A phenylalanine on a helix, flanked by charged side chains, marks the site examined here on a putative pre-16S rRNA nuclease from the Microgenomates group. The binder is a nanobody, and both chains are numbered sequentially. All structures, and all verdicts on whether a mutation helps binding, are computed rather than measured.

Target sequence: MTESTGKLLGLDYGRKRIGLAVSYATLAEPLTIIENDDRVLEKLHFICAEQHITQIIVGISQREMAVESHQFGQLLASQLALPIRYQDENFTSKIVHEKQLWLQGKARRKEPIDHLAAAEILQAWIEDHEGDPAI

Starting nanobody: EVQLQASGGGLVQPGGSLRLSCAASGITSSSYLMSWYRQAPGKQREVVATIFNDGSTNYQDSVEGRFTISRDMAKNTVYLQMNSLKPEDTAVYFCNALVLRGRFYDYWGQGTQVTVSS

The predicted pose of the binder on its target:
């Protein structure tokens, strides 16, 4: 594991869209949103190669999406040959709450925020592992 | 504008070989990947092989070990070498470019028919 010397990809899994973020040192920045279609593994492979990703951090919610997110992470581990780690989402997060409102059609903003959620996931991982020699 | 020109299909006996070519024009970004897809009669189009921007490759299980995807960067051309062909490989073959420019864009070539029959 080369967590502290590499570039991390934060991943917010959804059935229709996947939000992505990348690390720059100890900071997570939103990258993009991709469709969760039948080419999603090819798109993720491409992005990881382009961004020189060494590890993927998959967000895990506390609901039935948690199972799907974990299964997606296992698929990535088998198909991309990259370390996959999991980060529990912060259930008190304003970003997570706004995303839920957006999915329900109740949000003020019209644009999806999956990449912002991915950045929050990745930032939490970085901060949780800041004292780890492997980071 | 991105244009893809596929060629090299034909009729071949089982166990034979064919080489497909896909010439790309109008791609101004170095951020793209190339794939070969195939569609047999009455079936959905399926990915056969992909070559990524870092040169790594991925193959459908049923063709791995028999098909080889490669790229000639100077000619901006992708090849599919198909060996040990089987009747089950009979399909129209399409090349595809997936180009990243802010978001992903799909480009498709015209199909080329491959028929494997005695």
């Amino acid at each position: 594991m080369t967590e502290s010397t590499g570039k991390l990809l934060g991943l917010d899994y959804g059935r229709k869209r996947i939000g992505l973020a990348v690390s720059y040192a100890t900071l997570a920045e939103p990258l993009t949103i991709i469709e969760n279609d039948d080419r999603v593994l090819e798109k993720l492979h491409f992005i990881c190669a382009e961004q020189h990703i060494t590890q993927i951090i998959v967000g895990i919610s506390q609901r039935e999406m948690a199972v799907e997110s974990h299964q997606f992470g296992q698929l990535l581990a088998s198909q991309l040959a990259l370390p996959i780690r999991y980060q529990d989402e912060n259930f008190t997060s304003k970003i997570v709450h706004e995303k839920q409102l957006w999915l329900q059609g109740k949000a003020r903003r019209k644009e999806p925020i999956d990449h912002l959620a991915a950045a929050e996931i990745l930032q939490a991982w970085i901060e949780d592992h800041e004292g780890d020699p492997a980071i | 504008e991105v244009q893809l020109q596929a060629s090299g299909g034909g009729l071949v006996q089982p166990g034979g070989s064919l080489r497909l070519s896909c010439a790309a024009s109008g791609i101004t970004s170095s951020s793209y990947l190339m794939s070969w897809y195939r569609q047999a009669p009455g079936k959905q189009r399926e990915v056969v092989a992909t070559i990524f921007n870092d040169g790594s490759t991925n193959y459908q299980d049923s063709v791995e070990g028999r098909f080889t995807i490669s790229r000639d960067m100077a000619k901006n051309t992708v090849y599919l070498q198909m060996n040990s062909l089987k009747p089950e490989d009979t399909a129209v073959y399409f090349c595809n470019a997936l180009v990243l420019r802010g978001r992903f864009y799909d480009y498709w070539g015209q199909g080329t028919q491959v028929t494997v029959s005695s």

The starting design, the first incumbent, meets the target's Phe46 with all three CDR loops. Mutations below are always in the binder.

The first variant combines F52W, F104Y and D106G. Phe52 lies against the target's Glu42 and His45, Phe104 against its Ile34, Lys43, Phe46 and Ile47, and Asp106 forms a salt bridge with its Arg39. Predicted affinity falls sharply, and no reliable pose emerges. Losing the charge pair or putting a hydroxyl among nonpolar groups could each be responsible.

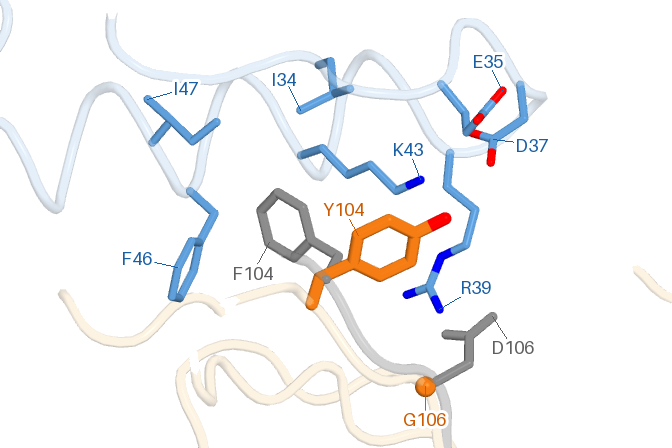
F104Y and D106G overlaid on the earlier pose near target Ile34, Arg39 and Phe46, with old side chains gray, new ones orange and target residues blue. Each close-up shows one of several predicted models, with close polar atoms joined by dashes; some don't hold up in repeat predictions, and the text doesn't count them.

S35N, N53D and D54Y follow. Ser35 grazes the target's Arg39 and Glu42, Asn53 touches its Phe46 and hydrogen-bonds to its Glu50, and Asp54 rests on its Ala49. The variant ranks far worse and cannot be placed with confidence. An aspartate at 53 may repel Glu50.

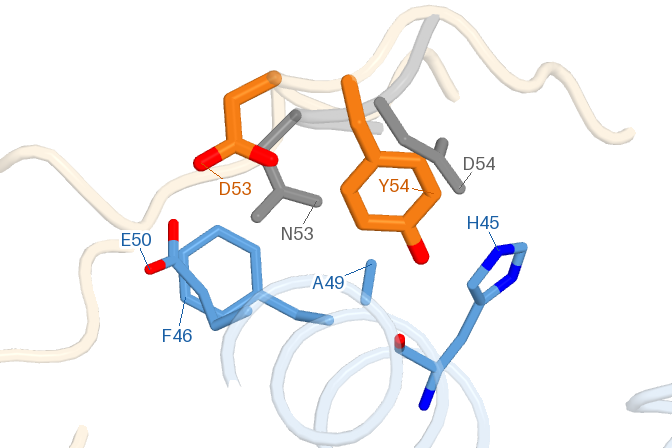
N53D and D54Y overlaid on the earlier pose near target Ala49 and Glu50.

The next variant carries L33F, F52Y and Y105D. Leu33 in CDR1 contacts the target's Glu42 and Phe46, Phe52 in CDR2 its Glu42 and His45, and Tyr105 nothing consistently. It is superior by the score and becomes the incumbent. Phe33 keeps the leucine's partners, Tyr52 additionally reaches Phe46, and Asp105 stays out of contact. More aromatic surface around Phe46 plausibly helps, though no mutation is tested alone.

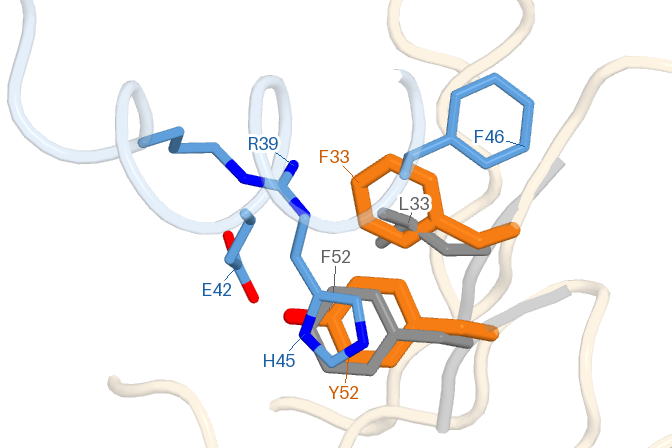
L33F and F52Y beside target Glu42, His45 and Phe46.

In CDR3, L98E replaces a leucine lying against the target's Arg39 and Lys43, and L100W one touching its Phe46. Predicted affinity rises, and both are carried forward. Glu98 forms salt bridges with the two basic residues, while Trp100 spreads over the target's Leu31, Thr32, Phe46 and Ile47. Matched charges and a broader hydrophobic contact probably contribute.

The surroundings shift too. The binder's Phe33 reaches target Lys43, and framework Arg45 pairs with target Asp38, albeit close to the like-charged Arg39. The binder's Ser31 and Asn53 loosen from Phe46, and its Thr50 loses a hydrogen bond to target Glu42.

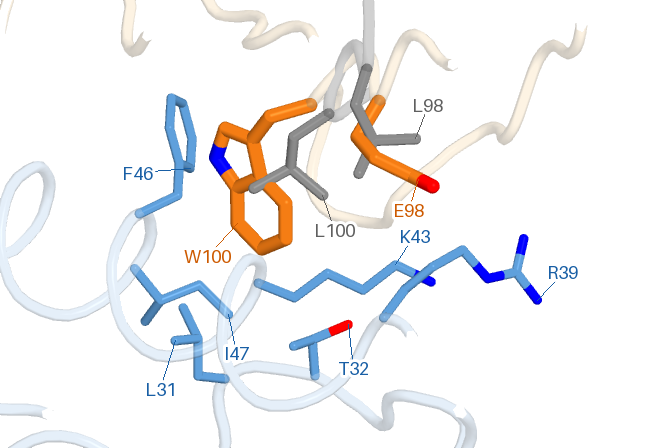
L98E and L100W with target Leu31, Thr32, Arg39, Lys43, Phe46 and Ile47.

F33Y, Y52R and F104I alter three rings that contact the target's Phe46, of which Tyr52 now also hydrogen-bonds to its His45. The variant is far inferior by the score, with no dependable pose. Stripping two rings from around Phe46 is a likely cost.

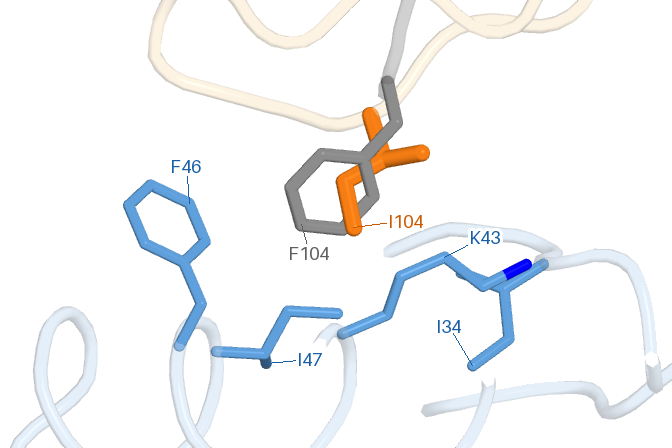
F104I among target Ile34, Lys43, Phe46 and Ile47.

Another variant joins Y32N, F33Y and S56R. Tyr32 and Ser56 only brush the target's Phe46 and His45, respectively, whereas Phe33 sits against its Glu42, Lys43 and Phe46. Predicted affinity falls steeply and the pose is uncertain. F33Y is shared with the preceding variant, suggesting, without proving, that a hydroxyl fits poorly there.

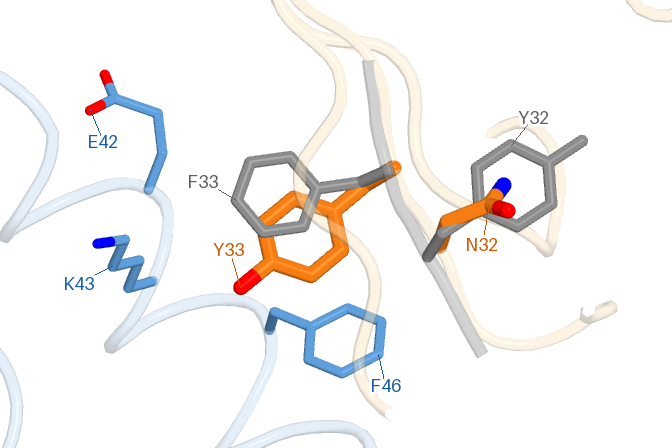
F33Y and Y32N overlaid on the earlier pose near target Glu42, Lys43 and Phe46.

Y32F and F33P revisit those CDR1 positions, alongside G102H at a glycine whose backbone hydrogen-bonds to the target's Thr32. This combination ranks far worse and yields no trustworthy complex. Proline removes a ring and constrains the backbone, while histidine may disfavor a turn that glycine permits.

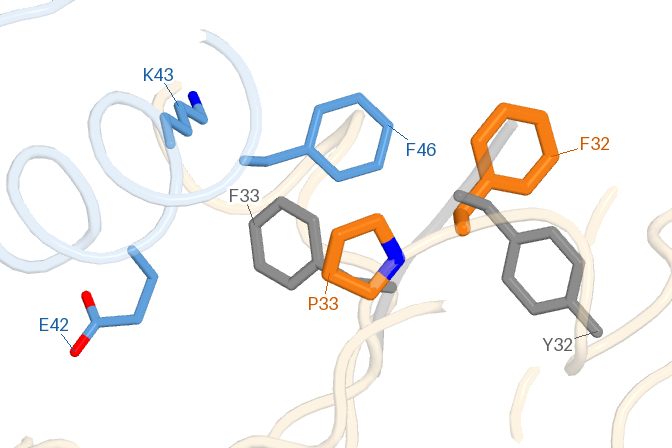
F33P and Y32F overlaid on the earlier pose near target Glu42, Lys43 and Phe46.

Y52S, N96Y and E98W change the tyrosine at the target's His45, an asparagine skimming its Arg39, and the glutamate paired with its Arg39 and Lys43. Predicted affinity falls a long way, leaving no credible pose. Serine is probably too short to replace the tyrosine, and tryptophan cannot form salt bridges.

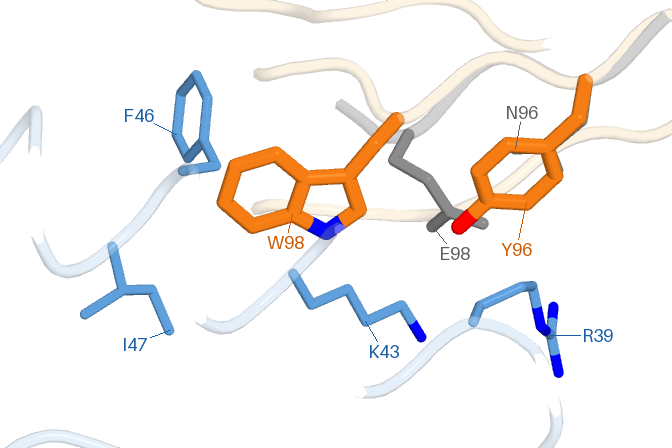
E98W and N96Y overlaid on the earlier pose near target Arg39 and Lys43.

With Y32W, R103S and F104L, two residues in marginal contact, with the target's Phe46 and Thr32 respectively, change together with the ring between its Ile34 and Phe46. The result is markedly inferior by the score, and its placement is unresolved. Leucine may fill that space less well than phenylalanine.

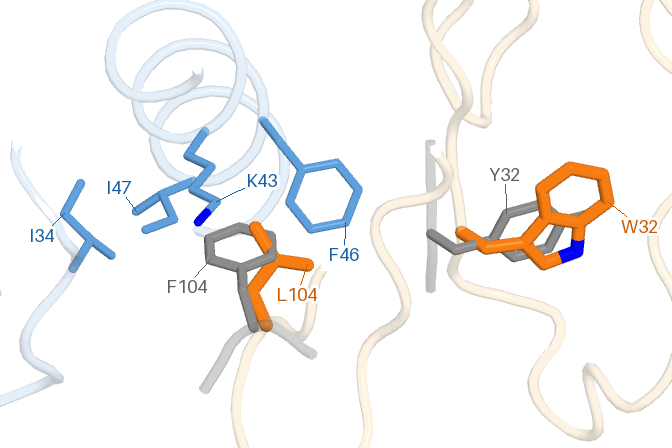
F104L and Y32W overlaid on the earlier pose near target Ile34, Phe46 and Ile47.

Y32F, E98V and F104W act on the light contact with the target's Phe46, the salt bridges to its Arg39 and Lys43, and the ring beside its Ile34. The variant ranks much worse, without a convincing pose. Valine forfeits the charge pairing, and tryptophan may be too bulky.

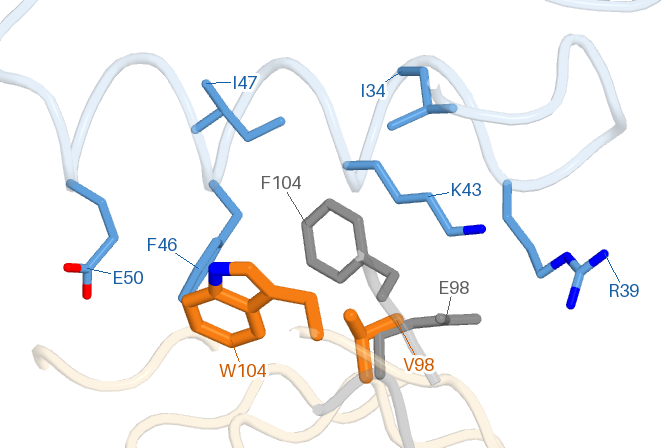
F104W and E98V overlaid on the earlier pose near target Ile34, Arg39 and Lys43.

S31L and F33T replace a serine at the fringe of the target's Phe46 and Glu50 and the ring against its Glu42, Lys43 and Phe46. Predicted affinity falls heavily, and no binding mode is well supported. A small, polar threonine presumably covers little of this helix.

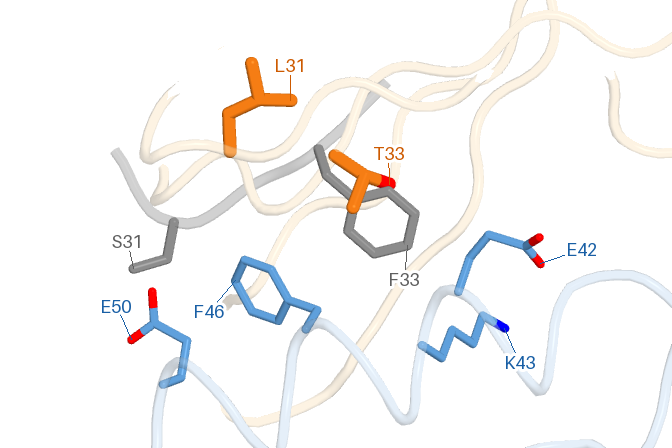
F33T and S31L overlaid on the earlier pose near target Phe46 and Glu50.

S31Q, T50S and N96Q involve the same serine, a threonine resting on the target's Glu42, and the asparagine near its Arg39. The variant is far inferior by the score and lacks a reliable pose. These modest contacts do not explain so large a loss.

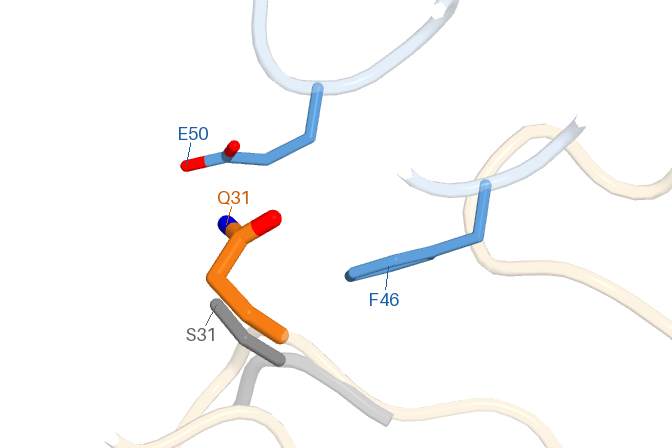
S31Q near target Phe46 and Glu50.

F33I again changes the ring on the target's helix, now with S35Y at a serine scarcely reaching its Glu42. The pair ranks worse. Ile33 retains Glu42 and Phe46 but loses Lys43, while Tyr35 meets the target's Arg39 and Glu42. Despite new contacts from the binder's Tyr37, Tyr52 and Asn53, its Arg45 parts from target Asp38 and its Val47 from Glu42. The binder seems to settle less favorably.

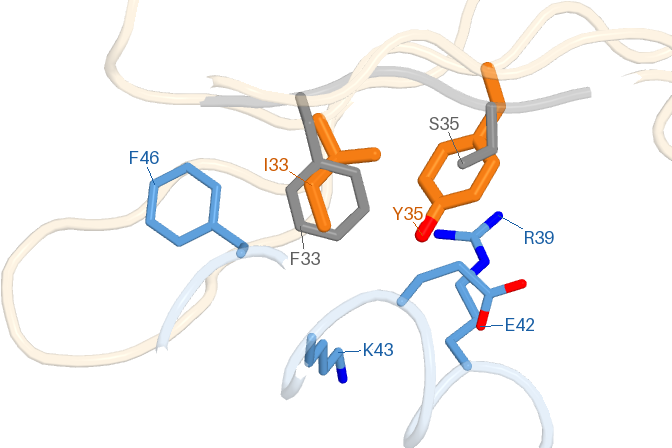
F33I and S35Y beside target Arg39, Glu42, Lys43 and Phe46.

S29T alters a residue with no lasting target contact, and E98L returns the salt-bridging glutamate to leucine. Predicted affinity falls. Leu98 still lies against the target's Arg39 and Lys43 but cannot pair with their charges. The same framework contacts vanish, although the binder's Thr50 and Ser56 gain hydrogen bonds. Since Thr29 remains out of contact, the lost carboxylate is the likelier cause.

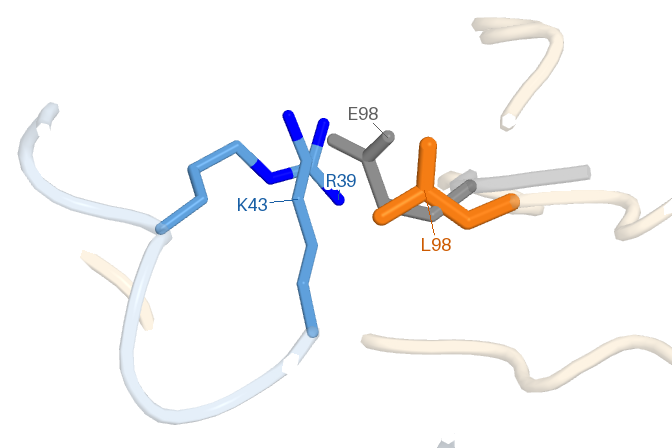
E98L beside target Arg39 and Lys43.

V99I and R103Y change a CDR3 valine without a stable partner and an arginine just grazing the target's Thr32. The variant ranks better and becomes the incumbent. Ile99 and Tyr103 engage the target no more than their predecessors, so contacts leave the gain unexplained.

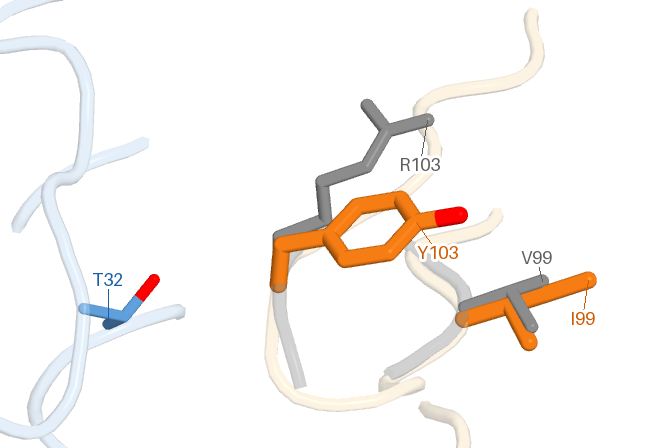
V99I and R103Y with target Thr32.

This design is the best overall, carrying L33F, F52Y, L98E, V99I, L100W, R103Y and Y105D. It ranks far better than the start, although its predicted interface is only moderately confident.

Final nanobody: EVQLQASGGGLVQPGGSLRLSCAASGITSSSYFMSWYRQAPGKQREVVATIYNDGSTNYQDSVEGRFTISRDMAKNTVYLQMNSLKPEDTAVYFCNAEIWRGYFDDYWGQGTQVTVSS

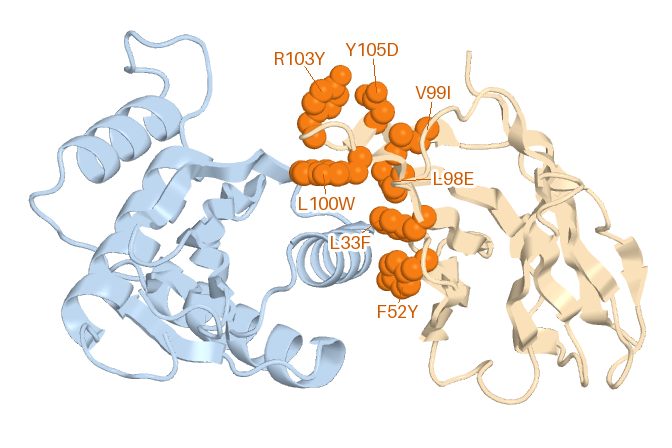
The final complex, with the target pale blue, the binder pale orange and side chains that differ from the start as orange spheres.

For this target, the predictions favor aromatic side chains around its Phe46: the binder's Phe33 along the helix, Tyr52 hydrogen-bonding to target His45, Trp100 extending to target Leu31 and Thr32, and Phe104 against target Ile34 and Ile47. They also favor acidic residues at binder positions 98 and 106, facing the target's Arg39 and Lys43. The binder's Gly102 adds a backbone hydrogen bond, and its framework Tyr37, Arg45 and Val47 support the edge of the site. They disfavor removing those acidic charges or replacing Phe33 or Phe104, even with another aromatic residue, although every such mutation was tested in combination with others.